Designing a nanobody against Aquificaceae dephospho-CoA kinase

The surface this nanobody covers on dephospho-CoA kinase from Aquificaceae has two main parts: a loop with exposed backbone and acidic side chains, and a neighbouring helical face that mixes hydrophobic and polar residues. All structures and outcomes here reflect what a computational model makes of the interface, and none comes from an experiment.

The target sequence, which may be one domain of the protein: MQYDWKKYEDKLKALREFLEKADALSPEVEAKLYLPGEEGAEKDAKVPYILLCYYTKENVCHKRKIELFEYYLQEDLKDLISKITSMAEEFAMEIEHSEYGGG

The starting nanobody: QVQLQESGGGLVQAGGSLRLSCAASGNTSGIYYMGWYRQAPGKEREFVAAIVLEDITSYADSVKGRFTISRDNAKNTVYLQMNSLKPEDTAVYYCASSRRGYWGQGTQVTVSS

Residues are numbered sequentially along each chain, without an antibody numbering scheme. At the start, binder Tyr33 in CDR1 lies against target loop residues Leu25, Ser26 and Pro27. Both it and framework Tyr37 hydrogen bond to target Glu89. CDR2 covers target Phe18 and the helix around Ser82, while CDR3 reaches target Asp23 and Glu28. Each variant is made from, and compared with, the best design so far, called the baseline.

1. Mutating binder serine 58 to isoleucine, in CDR2, is predicted to be helpful. Serine hydrogen bonds to target Ser86, whereas isoleucine rests against both Thr85 and Ser86. Elsewhere, binder Arg100 gains a salt bridge to target Glu30, and binder Thr57 loses its backbone hydrogen bond to target Ser82. Covering this helix with a nonpolar group may be worth more than a hydrogen bond that water can replace. Ile58 joins the baseline.

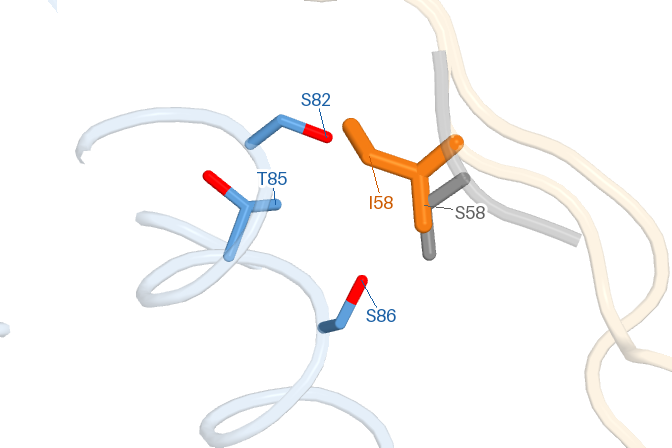
Serine 58 to isoleucine, with the old side chain in gray, the new one in orange, and target Ser82, Thr85 and Ser86 in blue. In every panel, a dashed line is a polar contact in that particular model; the text counts only contacts that most of the models share.

2. Two CDR2 mutations together, leucine 53 to glycine and isoleucine 58 to methionine, are predicted to be very harmful. In the baseline, Leu53 touches target Phe18 and Lys21, and Ile58 covers target Thr85 and Ser86. The variant cannot be placed reliably on the target. Removing leucine's hydrophobic side chain is a plausible cause, but the two effects cannot be separated.

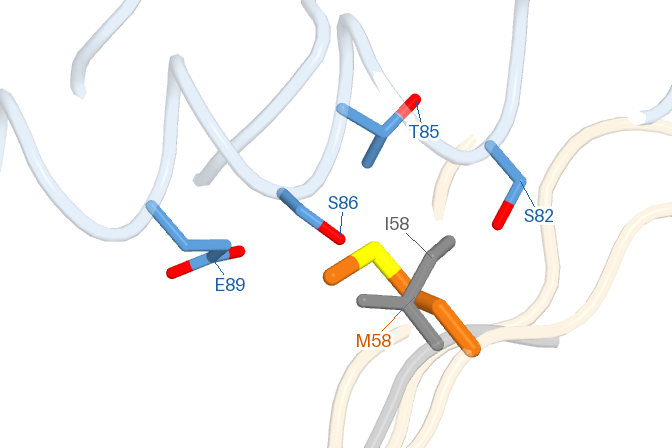
Isoleucine 58 to methionine, beside target Ser82, Thr85, Ser86 and Glu89.

3. In CDR3, serine 98 to glycine is predicted to be helpful. Both residues only graze the target loop. Binder Tyr33 gains contact with target Ala24, while binder Tyr32 and Ala96 lose contact with target Ala22 and Pro27, respectively. These shifts do not clearly explain the gain, though a smaller, more flexible residue may let its neighbours settle against the loop. Gly98 is carried forward.

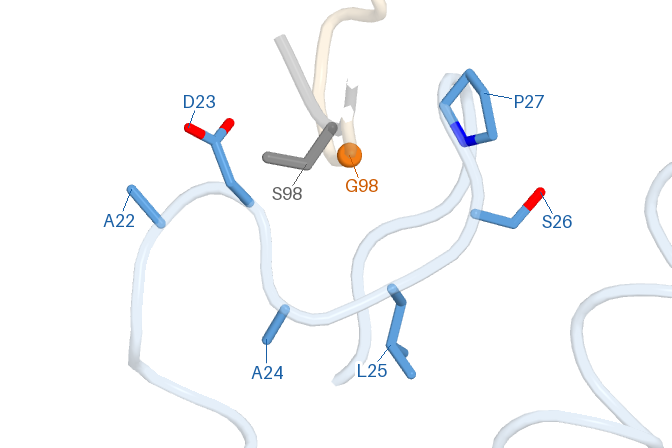
Serine 98 to glycine, with the target loop from Ala22 to Pro27.

4. Changing binder leucine 53 to tyrosine is predicted to be harmful. The ring keeps leucine's contact with target Phe18 and also reaches Ile81, but binder Tyr33 comes away from target Thr85. The larger side chain may gain its extra contact at the expense of the fit nearby, and the baseline keeps leucine.

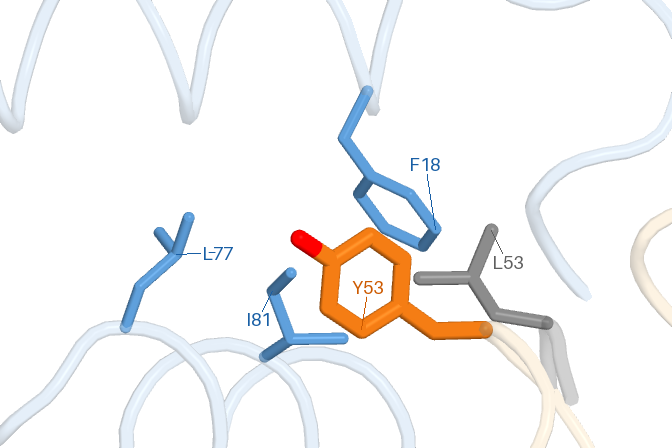
Leucine 53 to tyrosine, near target Phe18, Leu77 and Ile81.

5. The CDR1 mutation tyrosine 33 to valine is predicted to be very harmful. Tyrosine spans target Ala24 through Pro27 and Thr85, hydrogen bonds to Glu89, and pairs its backbone with that of Asp23. Valine touches only target Ala22. Binder Tyr37 and Phe47 also lose target Met93, and binder Arg45 loses its backbone hydrogen bond to target His97. Such widespread losses suggest that Tyr33 helps position the whole nanobody.

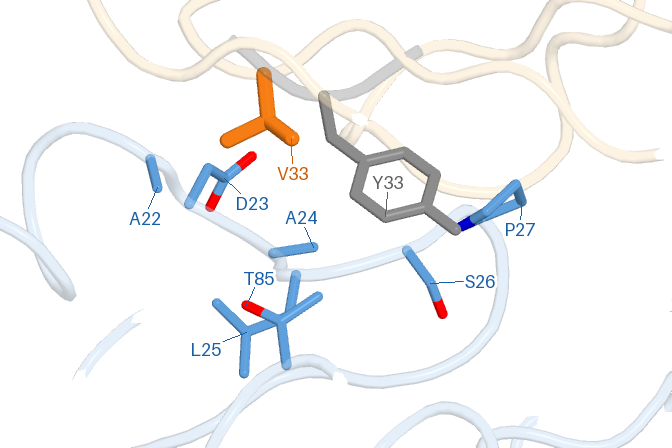
Tyrosine 33 to valine, with target Ala22 through Pro27 and Thr85.

6. Mutating glycine 101 to tryptophan in CDR3 is predicted to be harmful. Glycine has no consistent contact with the target. Tryptophan lies against target Glu28, while binder Tyr33 loses target Ala24. An acidic side chain probably offers little reward for a large hydrophobic ring, and replacing glycine may also restrict the shape of CDR3.

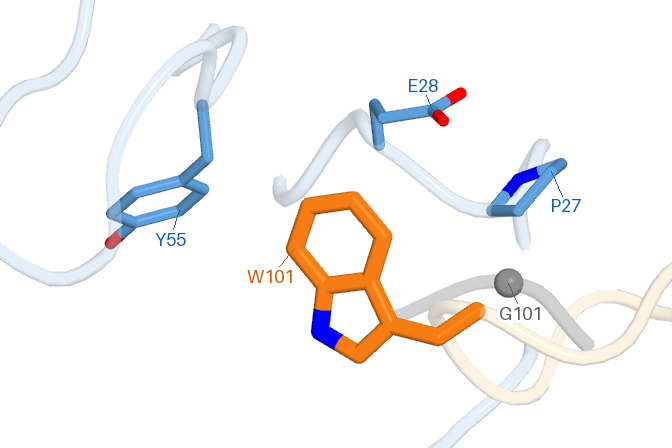
Glycine 101 to tryptophan, near target Pro27, Glu28 and Tyr55.

7. Back in CDR2, leucine 53 to histidine is predicted to be harmful. Leucine sits against target Phe18, whereas histidine merely brushes Lys21. The likely cost is the lost hydrophobic contact with the phenyl ring, which the more polar histidine does not replace with a hydrogen bond.

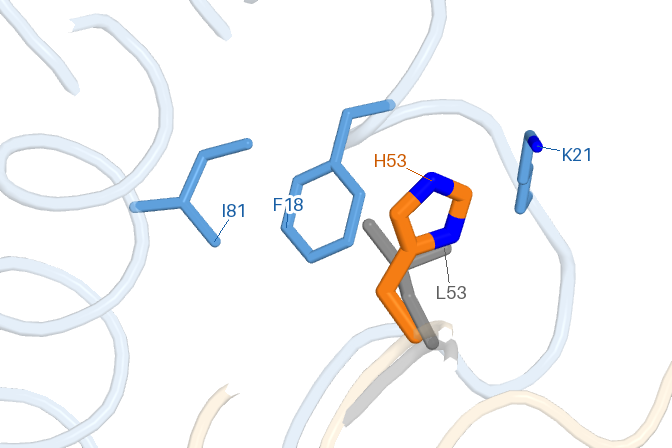
Leucine 53 to histidine, with target Phe18, Lys21 and Ile81.

8. Combining glycine 30 to leucine in CDR1 with arginine 100 to tryptophan in CDR3 is predicted to be harmful. Gly30 skims target Ala22 and Asp23, and Arg100 forms a salt bridge with target Glu30. Neither replacement finds a steady partner. Binder Tyr32 regains target Ala22 and binder Arg45 pairs with target Glu28, but binder Tyr33 loses target Ala24. The lost arginine charge, the unused hydrophobic bulk, or both could be responsible.

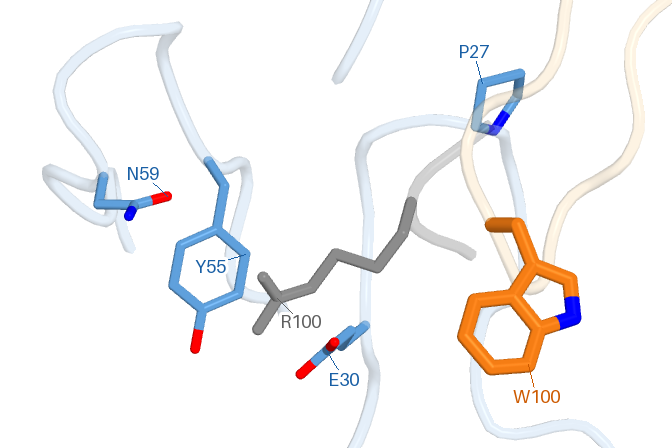
Arginine 100 to tryptophan, with target Pro27, Glu30, Tyr55 and Asn59.

9. Changing binder glycine 98 to isoleucine is predicted to be very harmful. Glycine lightly touches target Asp23 and Leu25 through Pro27, while isoleucine makes only faint contact with Ala22 through Ala24. Binder Tyr33 loses both target Ala24 and Thr85. A bulky, branched side chain here seems to disturb the tyrosine's seating while contributing little itself.

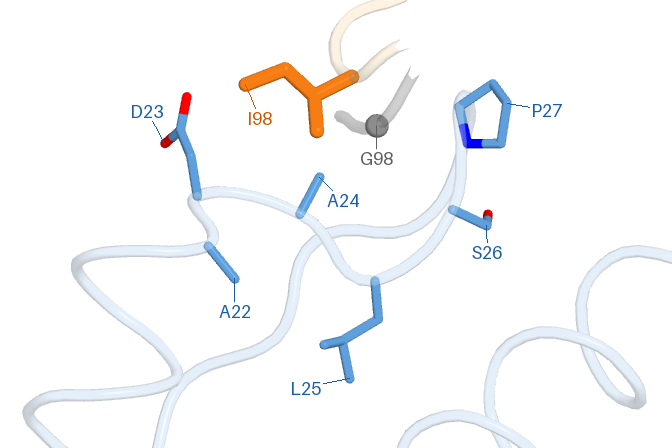
Glycine 98 to isoleucine, beside target Ala22 through Pro27.

10. The CDR3 pair glycine 98 to serine and glycine 101 to alanine is predicted to be harmful. Where the glycines make little or no contact, Ser98 hydrogen bonds to the backbone of target Ala22 and touches Ala24, and Ala101 just reaches target Pro27. Binder Tyr33 loses target Ala24. This agrees with the preference for Gly98 in variant 3, although Ala101 may share the blame.

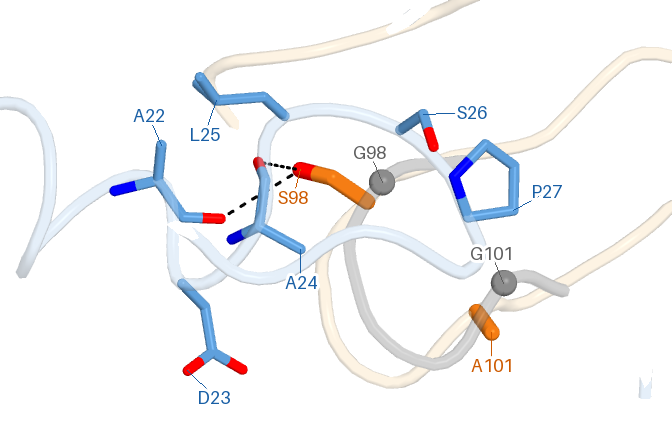
Glycine 98 to serine and glycine 101 to alanine, with target Ala22 through Pro27.

11. Together, binder tyrosine 33 to arginine and arginine 99 to phenylalanine are predicted to be harmful. Arg33 forms a salt bridge with target Glu89 and a hydrogen bond to the Leu25 backbone, but of tyrosine's broad packing keeps only Leu25. Position 99 trades target Asp23 for Ala24, Glu28, Glu30 and Tyr55, and binder Ile58 gains target Ser82. As in variant 5, framework contacts with target Met93 and His97 are lost, which hints at the missing tyrosine without isolating it.

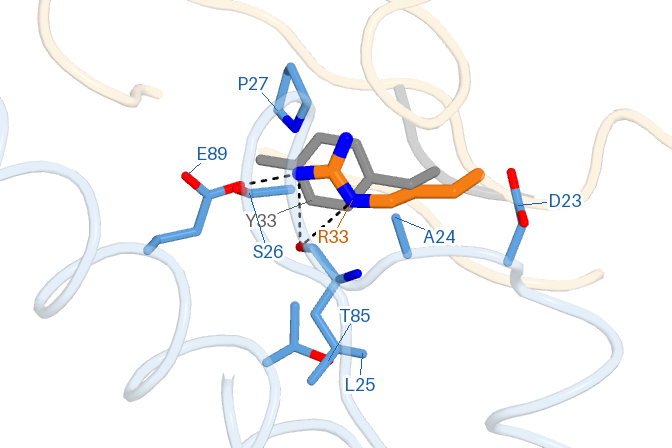
Tyrosine 33 to arginine, with target Asp23 through Pro27, Thr85 and Glu89.

12. Mutating binder leucine 53 to isoleucine is predicted to be harmful. Isoleucine keeps target Phe18 and adds Lys21, and binder Tyr32 picks up target Ala22. However, binder Tyr33 loses target Ala24 and Thr85, and binder Arg100 loses its salt bridge to target Glu30. Moving the side chain's branch closer to the backbone appears enough to shift other parts of the interface.

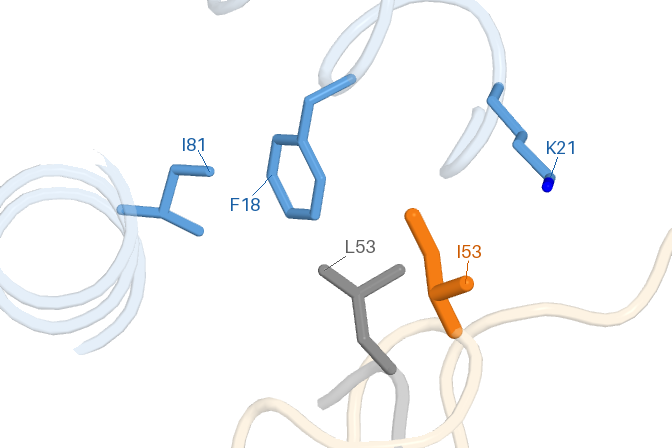
Leucine 53 to isoleucine, beside target Phe18, Lys21 and Ile81.

13. Pairing binder isoleucine 58 to tyrosine with arginine 100 to serine is predicted to be very harmful. The baseline residues provide packing against target Thr85 and Ser86 and a salt bridge to Glu30, respectively. No dependable arrangement emerges for the variant, so its contacts are unknown. Tyrosine may crowd the helix and serine cannot supply the charge, but neither effect is tested alone.

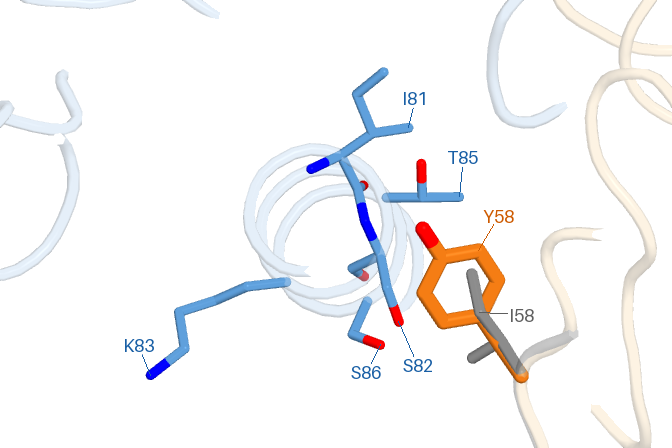
Isoleucine 58 to tyrosine, laid onto the baseline's pose near target Ser82, Thr85 and Ser86.

14. Tyrosine 32 to histidine in CDR1, combined with arginine 99 to glycine in CDR3, is predicted to be helpful. His32 keeps tyrosine's contact with target Lys21 and adds packing and hydrogen bonding to Asp23, previously touched by binder Arg99. Gly99 forms backbone-to-backbone hydrogen bonds with target Leu25, Ser26 and Glu28, perhaps because losing the side chain lets the main chains approach. Either mutation could drive the gain, and both enter the baseline.

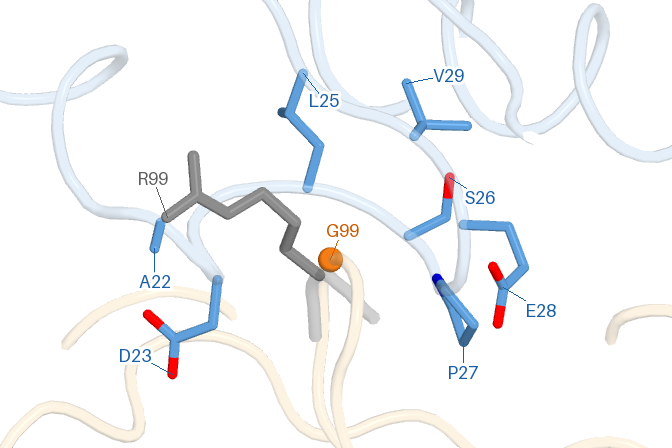
Arginine 99 to glycine, with target Asp23, Leu25, Ser26, Pro27 and Glu28.

15. Binder tyrosine 33 to arginine, together with valine 52 to alanine in CDR2, is predicted to be very harmful. In the baseline, Tyr33 links the target loop to Thr85 and Glu89, and Val52 touches target Phe18 and Thr85. The variant has no trustworthy placement. Weakening two adjacent packing sites could explain this, though their shares are unknown.

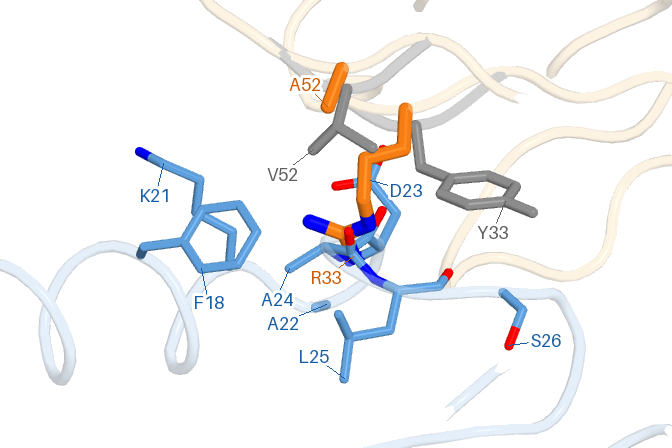
Tyrosine 33 to arginine and valine 52 to alanine, laid onto the baseline's pose with target Phe18 and Lys21 through Ser26.

16. Changing binder tyrosine 33 to phenylalanine is predicted to be harmful. The ring still lies against target Leu25, Ser26, Pro27 and Thr85, but the hydrogen bond to Glu89 is gone. Because only the hydroxyl is removed, the comparison suggests that this bond matters in its own right. Tyr33 stays.

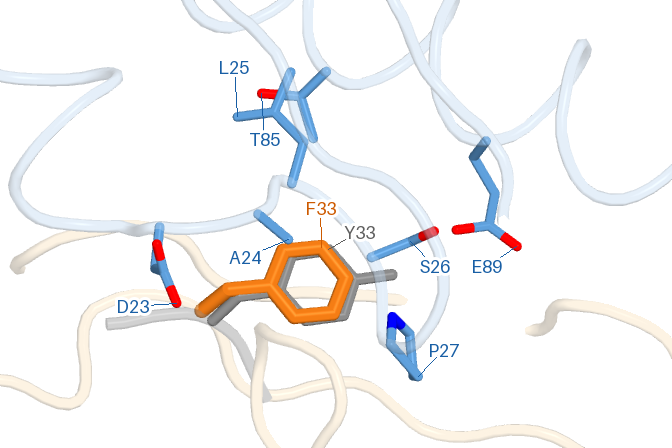
Tyrosine 33 to phenylalanine, with target Asp23 through Pro27, Thr85 and Glu89.

The best design overall is variant 14, which is predicted to be far better than the start and has a confidently modelled interface. It carries tyrosine 32 to histidine, serine 58 to isoleucine, serine 98 to glycine and arginine 99 to glycine.

Its sequence: QVQLQESGGGLVQAGGSLRLSCAASGNTSGIHYMGWYRQAPGKEREFVAAIVLEDITIYADSVKGRFTISRDNAKNTVYLQMNSLKPEDTAVYYCASGGRGYWGQGTQVTVSS

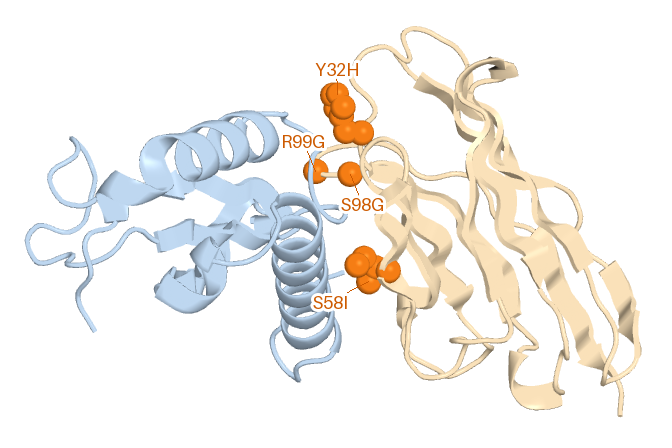
The whole final complex, with the target in pale blue, the binder in pale orange, and side chains that differ from the start as orange spheres.

Against this target, the predictions favor a binder built around tyrosine at position 33, with its ring on the target loop and its hydroxyl on Glu89. On the helical face they favor medium-sized aliphatic side chains: leucine specifically at 53, against target Phe18, and isoleucine at 58, against target Ser82 and Thr85. Along the loop they favor glycine at binder positions 98 and 101, plus His32 and Gly99, tested only as a pair, which hydrogen bond to target Asp23 and the loop backbone.

Other modelled contacts support these, although none is tested alone. Binder Val52 and Ile56 add helix packing, Tyr37 and Phe47 cover target Glu89 and Met93, and binder Trp103 meets target Pro27. Binder Asp55, Arg45 and Arg100 form salt bridges with target Lys78, Glu96 and Glu28, respectively.

The predictions argue against replacing binder Tyr33 or Leu53, adding bulk at 98 or 101, and accepting a new local contact that loosens the fit of Tyr33 between the target's loop and helix.